# Interface mutations in a nanobody designed against a PaaI family thioesterase

The target is a bacterial PaaI family thioesterase: MQPDGYPALIGPFWYRRDPDGKGFRYAFPAEARHLNMGGVVHGGMLMSFADDVLGMTVWEAAGRKPCTTVQLSTQFVSPVKPGEFVEGRAEVLRTTRSIVFVRGLVTVGERTIVHADGIWKILGA

The starting nanobody, numbered sequentially along its chain, is: QLQLVESGGGLVQAGGSMRLSCAASRNIDGDPAGWHRQAPGKQRELVAKIFDEITYYADSVKGRFTISRDNTKNTVYLQMNSLKVEDTAVYYCAADAPGTLDTYWGQGTQVTVSS

The two are predicted to dock like this:
């Protein structure tokens, strides 16, 4: 997916489709442009990454139908420093006719950075 | 499910080289995979990760260690050069499970670097 709009502003986000077609893996390198005044990655940047990670996972699970974020909750567990390699992944908890429940994890190595959960709506369902 | 078995560890003199191997029980082509290590009394840390075409290395090993994979053998490698005593640790292979938050771990292989 070629970034455009907001993802082009804050990205790139690297992603790949799992070999079995069931999920995605996401990453970005933490750079100076991602930092807050305190010198760590801005919480809003981490939320943007989490929204993309969960949303793409939902999109695949929903048969690639358009989906939109209804709810995203994030817990910022620990900070990210510049130069760190940030990874994200998600797991669908349940898919109904029009709603997908999902959770995700953002990590640097073995450190948990963000724990997230959310609800997406399948459009046109 | 997925089983990971490390090999290639042992005793090596400082300045030496060693290659670790991680054999997977099934095709892991494209799955994020990496090497972690745990020195005595320390927390386990990520050493190197391979994410599709992208590699990442901890600052402490950059320029000395190289991660690679051979998809025909379902094997991930860690080439360790210019070894230091502080590289002494149990080295673990890890791979992320697709579609879940789970990570699969090997049992570990001891690397001991003597001065």
């Amino acid at each position: 997916m070629q970034p455009d709009g907001y993802p082009a502003l804050i990205g790139p986000f690297w992603y790949r489709r799992d070999p079995d077609g069931k999920g995605f893996r996401y990453a970005f390198p933490a750079e100076a442009r991602h930092l807050n005044m305190g010198g760590v990655v801005h919480g809003g940047m981490l939320m943007s990454f989490a929204d993309d990670v969960l949303g793409m996972t939902v999109w695949e699970a929903a048969g690639r139908k358009p989906c939109t974020t209804v709810q995203l909750s994030t817990q910022f567990v620990s900070p990210v420093k510049p130069g760190e390699f940030v990874e994200g992944r998600a797991e669908v908890l349940r898919t109904t006719r029009s709603i997908v429940f999902v959770r995700g994890l953002v990590t640097v190595g073995e450190r948990t950075i963000v724990h997230a959960d959310g609800i997406w709506k399948i459009l046109g369902a | 499910q997925l089983q990971l078995v490390e090999s290639g560890g042992g005793l090596v003199q400082a300045g030496g080289s060693m290659r670790l191997s991680c054999a997977a029980s099934r095709n892991i082509d494209g799955d994020p995979a990496g090497w972690h290590r745990q020195a005595p009394g320390k927390q386990r840390e990520l050493v190197a990760k391979i994410f599709d075409e992208i590699t990442y290395y901890a600052d402490s090993v950059k320029g000395r260690f190289t991660i690679s994979r051979d998809n025909t053998k379902n094997t991930v490698y860690l080439q360790m050069n210019s070894l230091k005593v502080e590289d002494t640790a149990v080295y673990y292979c890890a791979a992320d499970a697709p579609g879940t938050l789970d990570t699969y771990w090997g049992q570990g292989t001891q690397v001991t670097v003597s001065s």

All structures are computed, and every effect comes from comparing predictions rather than from measurement.

## CDR2 and CDR3 against the target's strands

When F51→M is modeled in the binder's CDR2, the complex is about as stable as before. The phenylalanine lies against target residues Y15, R25, Y26, A27 and F85, and the slimmer methionine keeps R25, A27 and F85. The aromatic ring therefore appears dispensable, but with nothing gained, the starting design remains the running best.

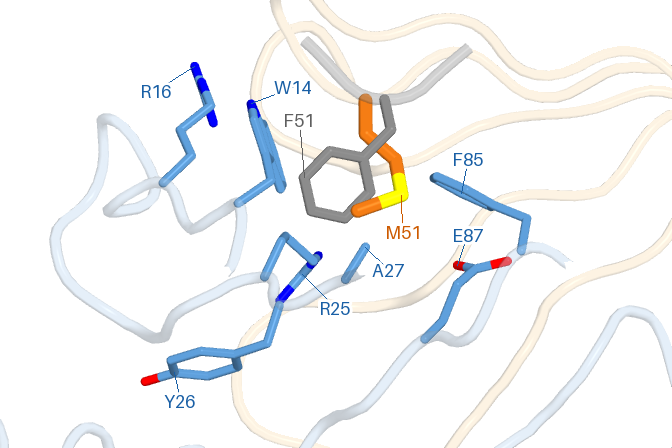
F51→M near target R25, A27 and F85, with the old side chain in gray, the new one in orange and target residues in blue. Here and below, any dashes link polar atoms that lie close in one sampled model; a bond that most other predictions lack is treated as absent in the text.

Bearing G30→A, D52→K and L101→F, one in each CDR, the binder is predicted to bind less strongly. Originally, G30 and D52 both meet target R16, while L101 rests among target R89, A90, E91, R103 and L105. The variant cannot be placed reliably on the target. A lysine facing an arginine, or a ring crowding the leucine's site, could be responsible, but this step does not separate the mutations.

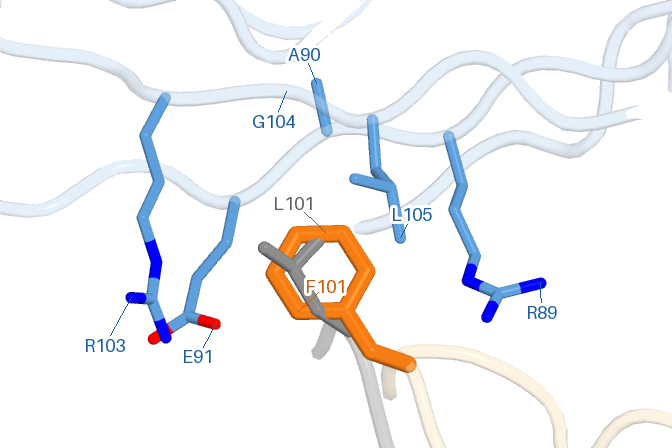
L101→F beside target R89, A90, E91, R103 and L105.

Assuming the binder acquires D96→E in CDR3, the complex is expected to be less stable. The aspartate forms a salt bridge with target R89, close to the like charge of target E87. Glutamate carries the same charge one carbon farther out, but no dependable pose emerges, so the contacts cannot explain the loss.

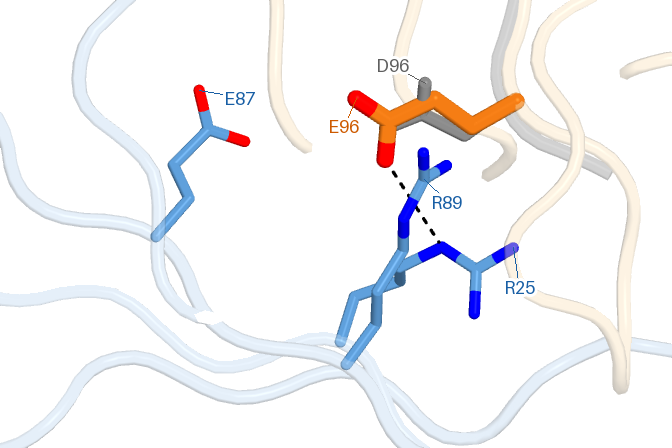
D96→E near target R25, E87 and R89.

The model suggests that F51→M, Y56→I and D96→E together leave affinity higher than before, and this variant becomes the running best. In CDR2, M51 now lies against target F85 and E87, and I56 keeps the tyrosine's contact with F85. Binder E96 forms salt bridges with both target R25 and R89, where aspartate reached only R89. Neither F51→M nor D96→E helps alone, and Y56→I is not tested alone, so the gain may come from the isoleucine or from the combination.

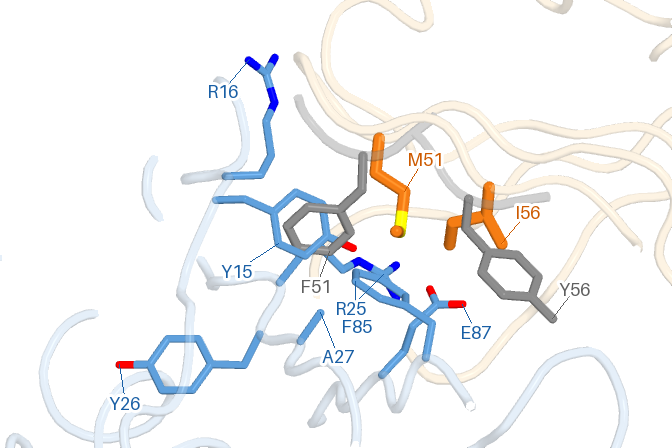
F51→M and Y56→I near target R25, F85 and E87.

When I54→L is modeled on this new background, the complex is stabilized, and the mutation is carried forward. In the previous running best, this CDR2 isoleucine only grazes target F85, whereas leucine settles against both W14 and F85. The two side chains are the same size, so moving the branch away from the backbone probably gives a better fit to the aromatic pair. Binder M51 meanwhile loses its contacts with target F85 and E87.

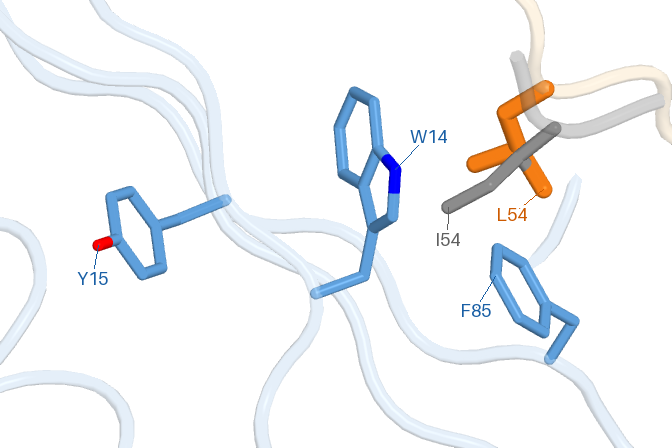
I54→L beside target W14, Y15 and F85.

## CDR1 and CDR3 around target R25 and the nearby loop

Bearing the reversion E96→D, the binder is predicted to bind much less strongly. Aspartate retains the salt bridges to target R25 and R89, but it no longer packs against R89, and binder P98 loses touch with target P19. Since the charge is unchanged, the glutamate's reach seems to matter. The preference is opposite to that in the starting design, showing how a residue's value can depend on the rest of the binder.

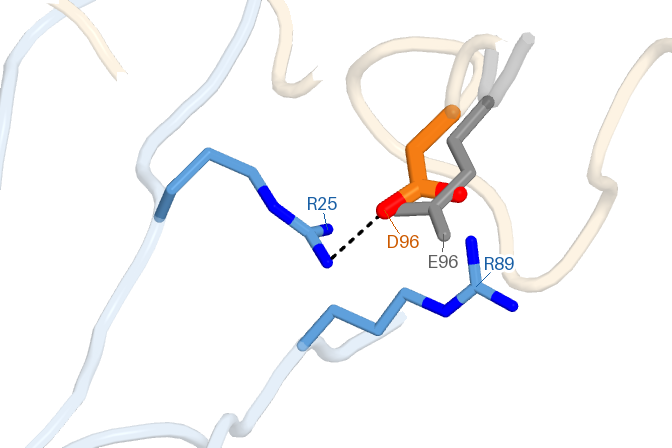
E96→D near target R25 and R89.

Assuming the binder acquires P98→Y in CDR3, the predicted complex will be far less stable. Proline nestles against target D18, P19 and K22. Tyrosine keeps D18 but exchanges the other two for R25, and the backbone hydrogen bond between binder G30 and target R16 disappears. The compact, rigid proline may fit this loop in a way that a large aromatic side chain cannot.

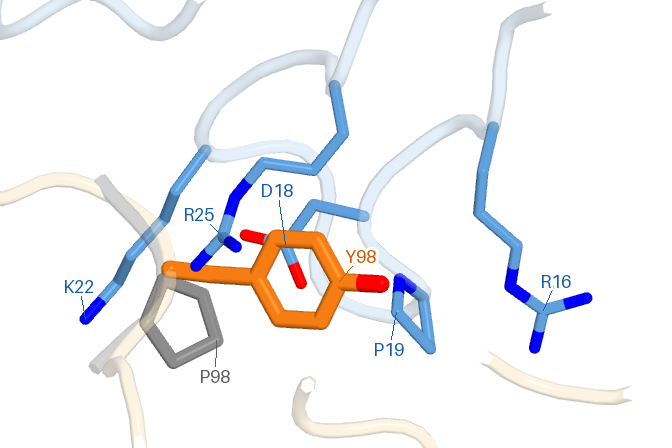
P98→Y among target D18, P19, K22 and R25.

The model suggests that P32→Y, D52→Y and E96→Q leave affinity much lower than before. In the running best, P32 rests on target R25, D52 pairs with target R16, and E96 pairs with target R25 and R89. The variant has no trustworthy pose. Removing two acids that face arginines is a plausible cause, although the added bulk of the tyrosines could also contribute.

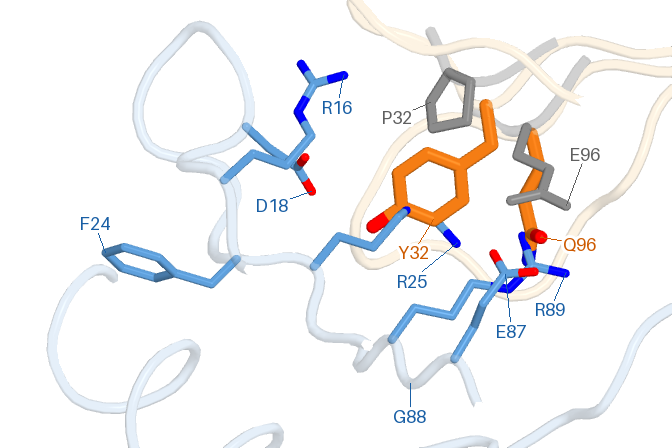
E96→Q and P32→Y, laid onto the earlier design's pose, near target R25, E87 and R89.

When A33→V is modeled in CDR1, the complex is stabilized, and the variant becomes the running best. Neither alanine nor valine makes a lasting contact with the target, though binder M51 regains its contact with target E87. The benefit is presumably indirect, with the larger side chain perhaps adjusting how the binder's own loops sit.

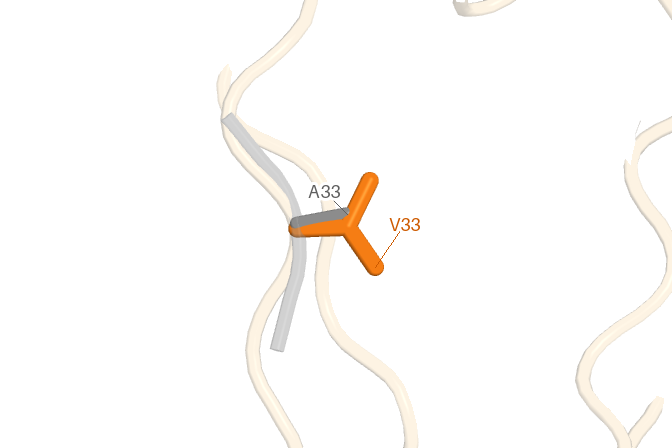
A33→V, with no target residue close enough to be drawn.

Bearing P98→D, the binder is predicted to bind far less strongly. Aspartate gains a salt bridge with target R25, but it sits near the acidic D18 and D20 of the target and gives up the proline's contacts with P19 and K22. Farther along CDR3, D102 loses its backbone hydrogen bond to target R89. Repulsion may add to the cost, but tyrosine and aspartate both forfeit the same loop contacts, which suggests a shared cause.

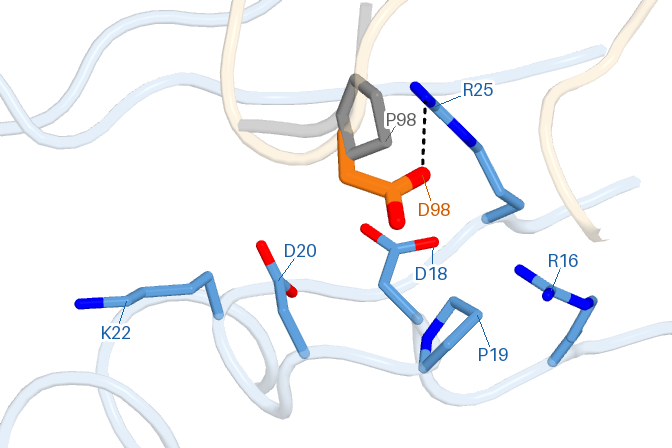
P98→D among target D18, P19, D20, K22 and R25.

## The hydrophobic contacts and their surroundings

Assuming the binder acquires L54→S, the complex is expected to be much less stable. Leucine lies against target W14 and F85, while the small, polar serine merely brushes W14. Binder M51 also loses contact with that tryptophan. New backbone hydrogen bonds from CDR3 to target R25 and D18 apparently cannot make up for the lost nonpolar packing.

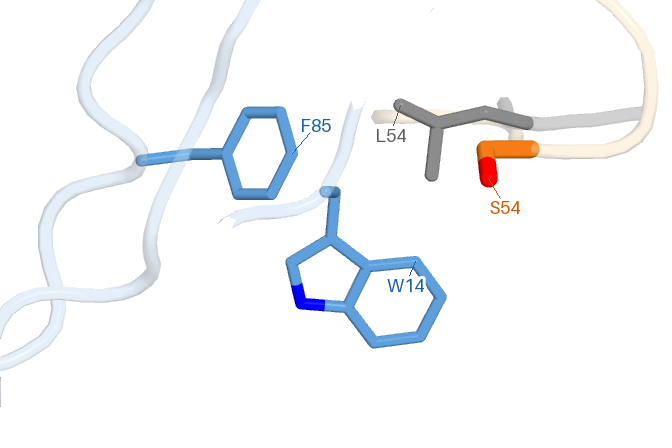
L54→S beside target W14 and F85.

The model suggests that L101→Y leaves affinity far lower than before. This CDR3 leucine fits against two target strands, R89 to E91 and R103 to L105, and makes backbone hydrogen bonds with R89 and E91. With tyrosine, the binder's position becomes uncertain. The longer ring and its hydroxyl may simply be too much for the site.

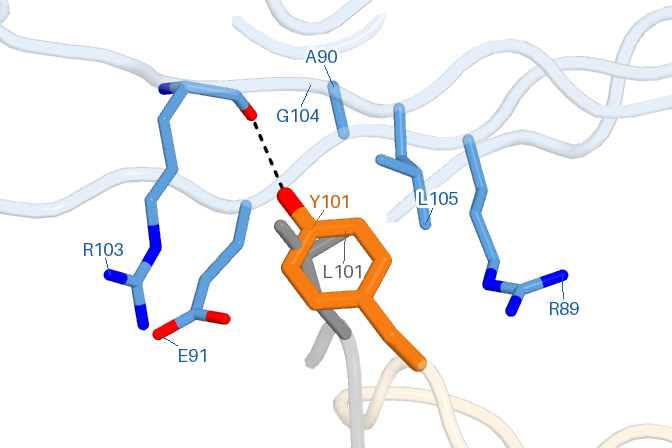
L101→Y beside target R89 to E91 and R103 to L105.

When G30→M, E96→I and G99→I are modeled together, the complex is greatly destabilized. Beforehand, G30 makes a backbone hydrogen bond with target R16, E96 pairs with target R25 and R89, and G99 skims target D18, K22, A90 and E91. No reliable arrangement is found afterward. Isoleucine cannot form salt bridges, and replacing the glycines may strain or crowd the loops, but the share of each is unknown.

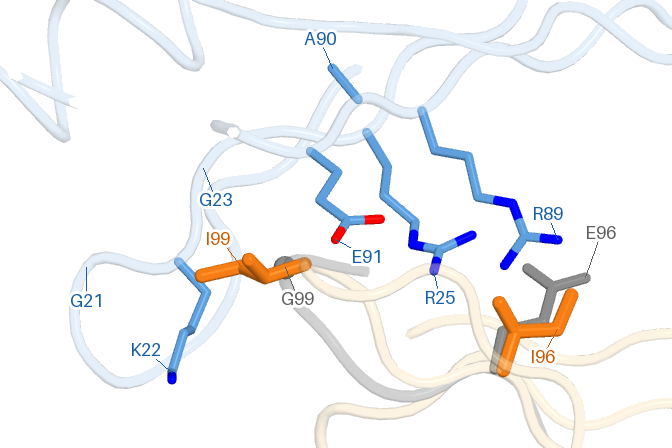
G99→I and E96→I, laid onto the earlier design's pose, near target K22, R25, R89 and E91.

Bearing G30→E, L101→I and D102→T, the binder is predicted to bind much more weakly. Both CDR3 positions keep their backbone hydrogen bonds, yet isoleucine packs only against target R89, A90 and R103, missing E91, G104 and L105. In CDR1, E30 loses the glycine's bond to target R16. Either loss could matter, and a new hydrogen bond from binder T100 to target E91 does not rescue the variant.

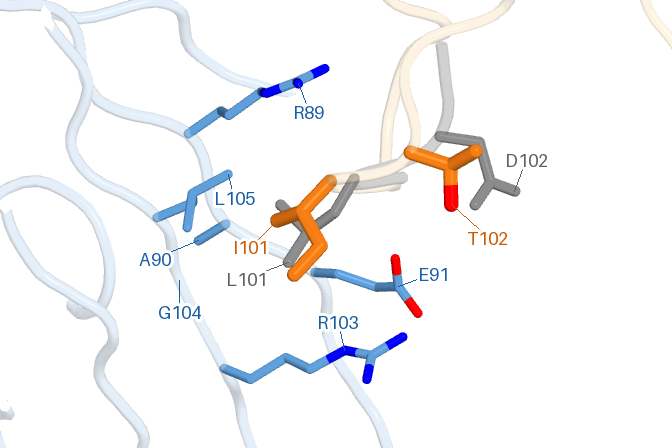
L101→I and D102→T near target R89, E91, R103 and L105.

Assuming the binder acquires I56→F, the modeled complex will be far less stable. Isoleucine touches target F85 and E87, whereas phenylalanine keeps only F85, and binder L101 loses contact with target L105. The ring may shift how the binder sits on the strands. This agrees with the earlier gain when Y56 was replaced, though it does not prove the source of that gain.

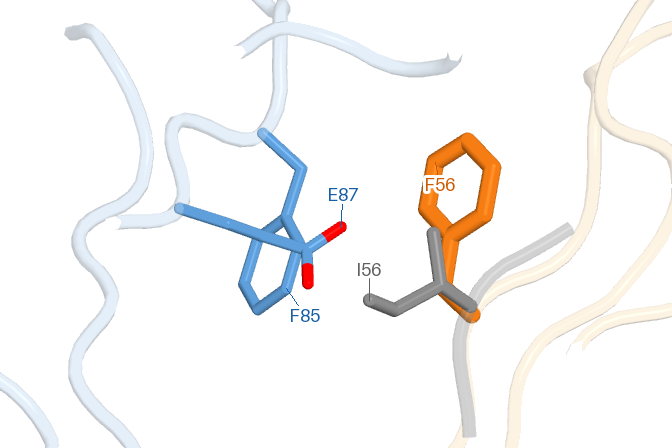
I56→F beside target F85 and E87.

## The target's face from W14 to R25

The model suggests that G30→A, P32→G and D52→I leave affinity much lower than before. A30 touches target D18 instead of bonding to R16, G32 scarcely reaches target R25, and I52 still lies against target R16 but cannot form the salt bridge. Binder P98 also slips from target P19 and K22. With so many interactions weakened at once, no single mutation can be blamed.

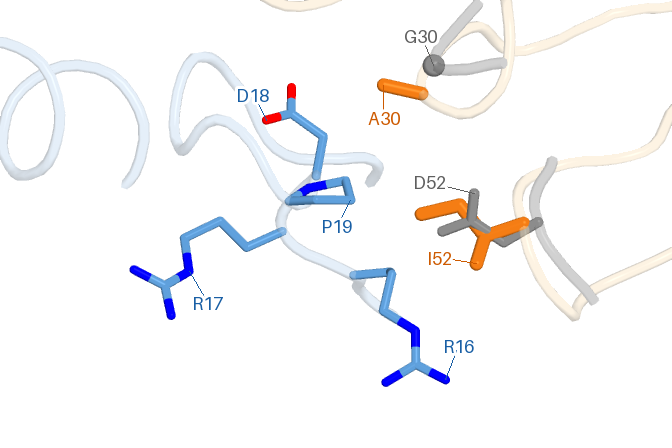
G30→A and D52→I near target R16, D18 and P19.

When L54→K is modeled, the complex is strongly destabilized. Lysine keeps the leucine's contact with target F85 but loses W14, and it brings a charge to an aromatic patch. Taken with isoleucine and serine, this step suggests that the position works best when it engages both rings.

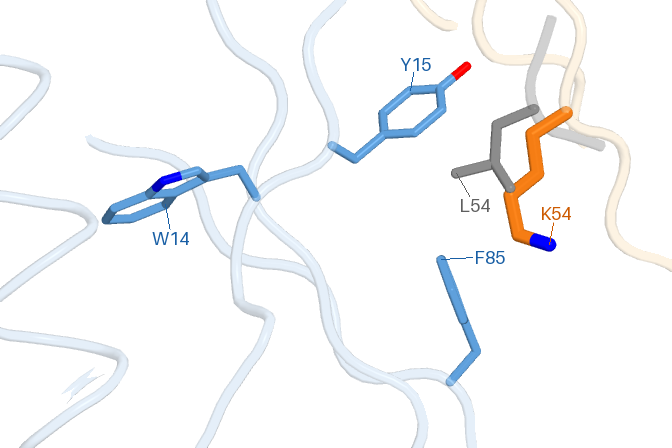
L54→K beside target W14, Y15 and F85.

Bearing G99→K in CDR3, the binder is predicted to bind less strongly. Where glycine makes only glancing contact, lysine lies against target G21 and K22 and forms a hydrogen bond to the backbone of G21. However, the neighboring binder residue P98 loses target D18 and P19. The new contacts seem to be worth less than those they displace.

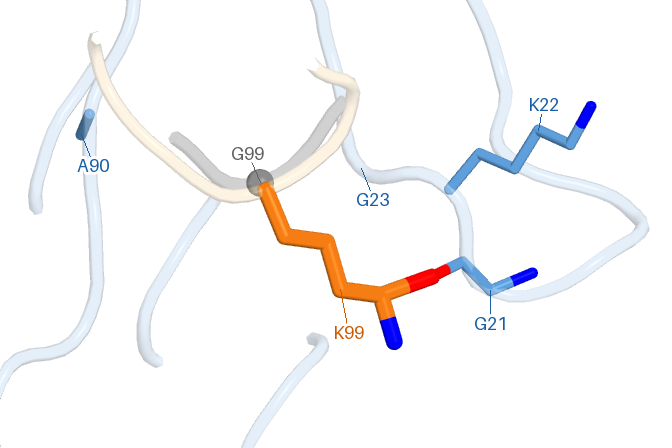
G99→K near target G21, K22, G23 and A90.

Assuming the binder acquires E96→D, now with V33 present, the complex is expected to be less stable. Both salt bridges again survive, but this time aspartate packs against target R89 and not R25, and binder P98 loses target K22. The penalty is smaller than in the earlier reversion. In both, only glutamate packs against the two arginines at once, which may account for its advantage.

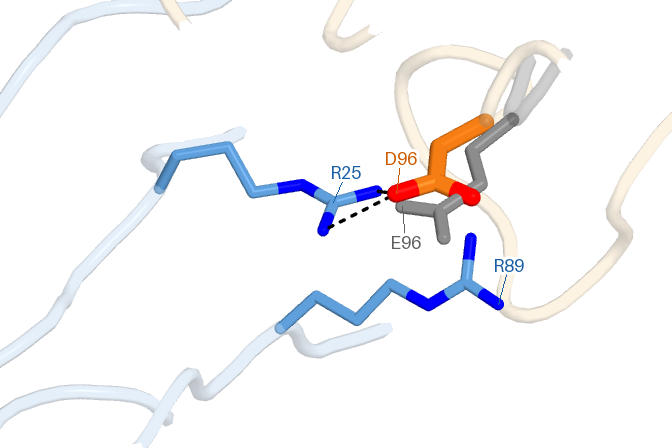
E96→D beside target R25 and R89.

## The interface as a whole

The overall best design carries A33→V, F51→M, I54→L, Y56→I and D96→E. It is predicted to bind far better than the starting design, with moderate confidence in the modeled interface.

Its sequence is: QLQLVESGGGLVQAGGSMRLSCAASRNIDGDPVGWHRQAPGKQRELVAKIMDELTIYADSVKGRFTISRDNTKNTVYLQMNSLKVEDTAVYYCAAEAPGTLDTYWGQGTQVTVSS

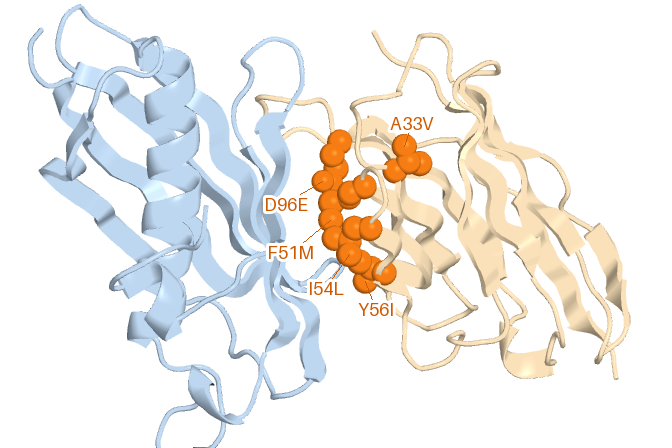
The whole final complex, with the target in pale blue, the binder in pale orange and side chains that differ from the start as orange spheres.

The predictions favor aliphatic side chains of particular shapes at the binder's hydrophobic contacts: leucine at 54 against target W14 and F85, isoleucine at 56 against target F85 and E87, and leucine at 101 across the target strands bearing R89 and R103. Methionine is acceptable at 51, and valine at 33 appears to help indirectly.

They also favor acids opposite the target's arginines. Once CDR2 carries M51, L54 and I56, glutamate at 96 suits target R25 and R89 better than aspartate does. Binder D52 and G30 at target R16, and P32 at target R25, seem worth keeping, although they change only in combinations. Along the target's D18 to K22 segment, the preferred binder residues are proline at 98 and glycine at 99. Binder K49 pairs with target E87, and framework residues H36, R44 and L46 meet target G109 and E110, but their importance is untested.

The predictions disfavor aromatic rings at binder positions 56, 98 and 101, polar or charged residues at 54, an acid at 98 and lysine at 99. Against this target, they generally favor preserving close packing over trading it for an extra hydrogen bond or salt bridge.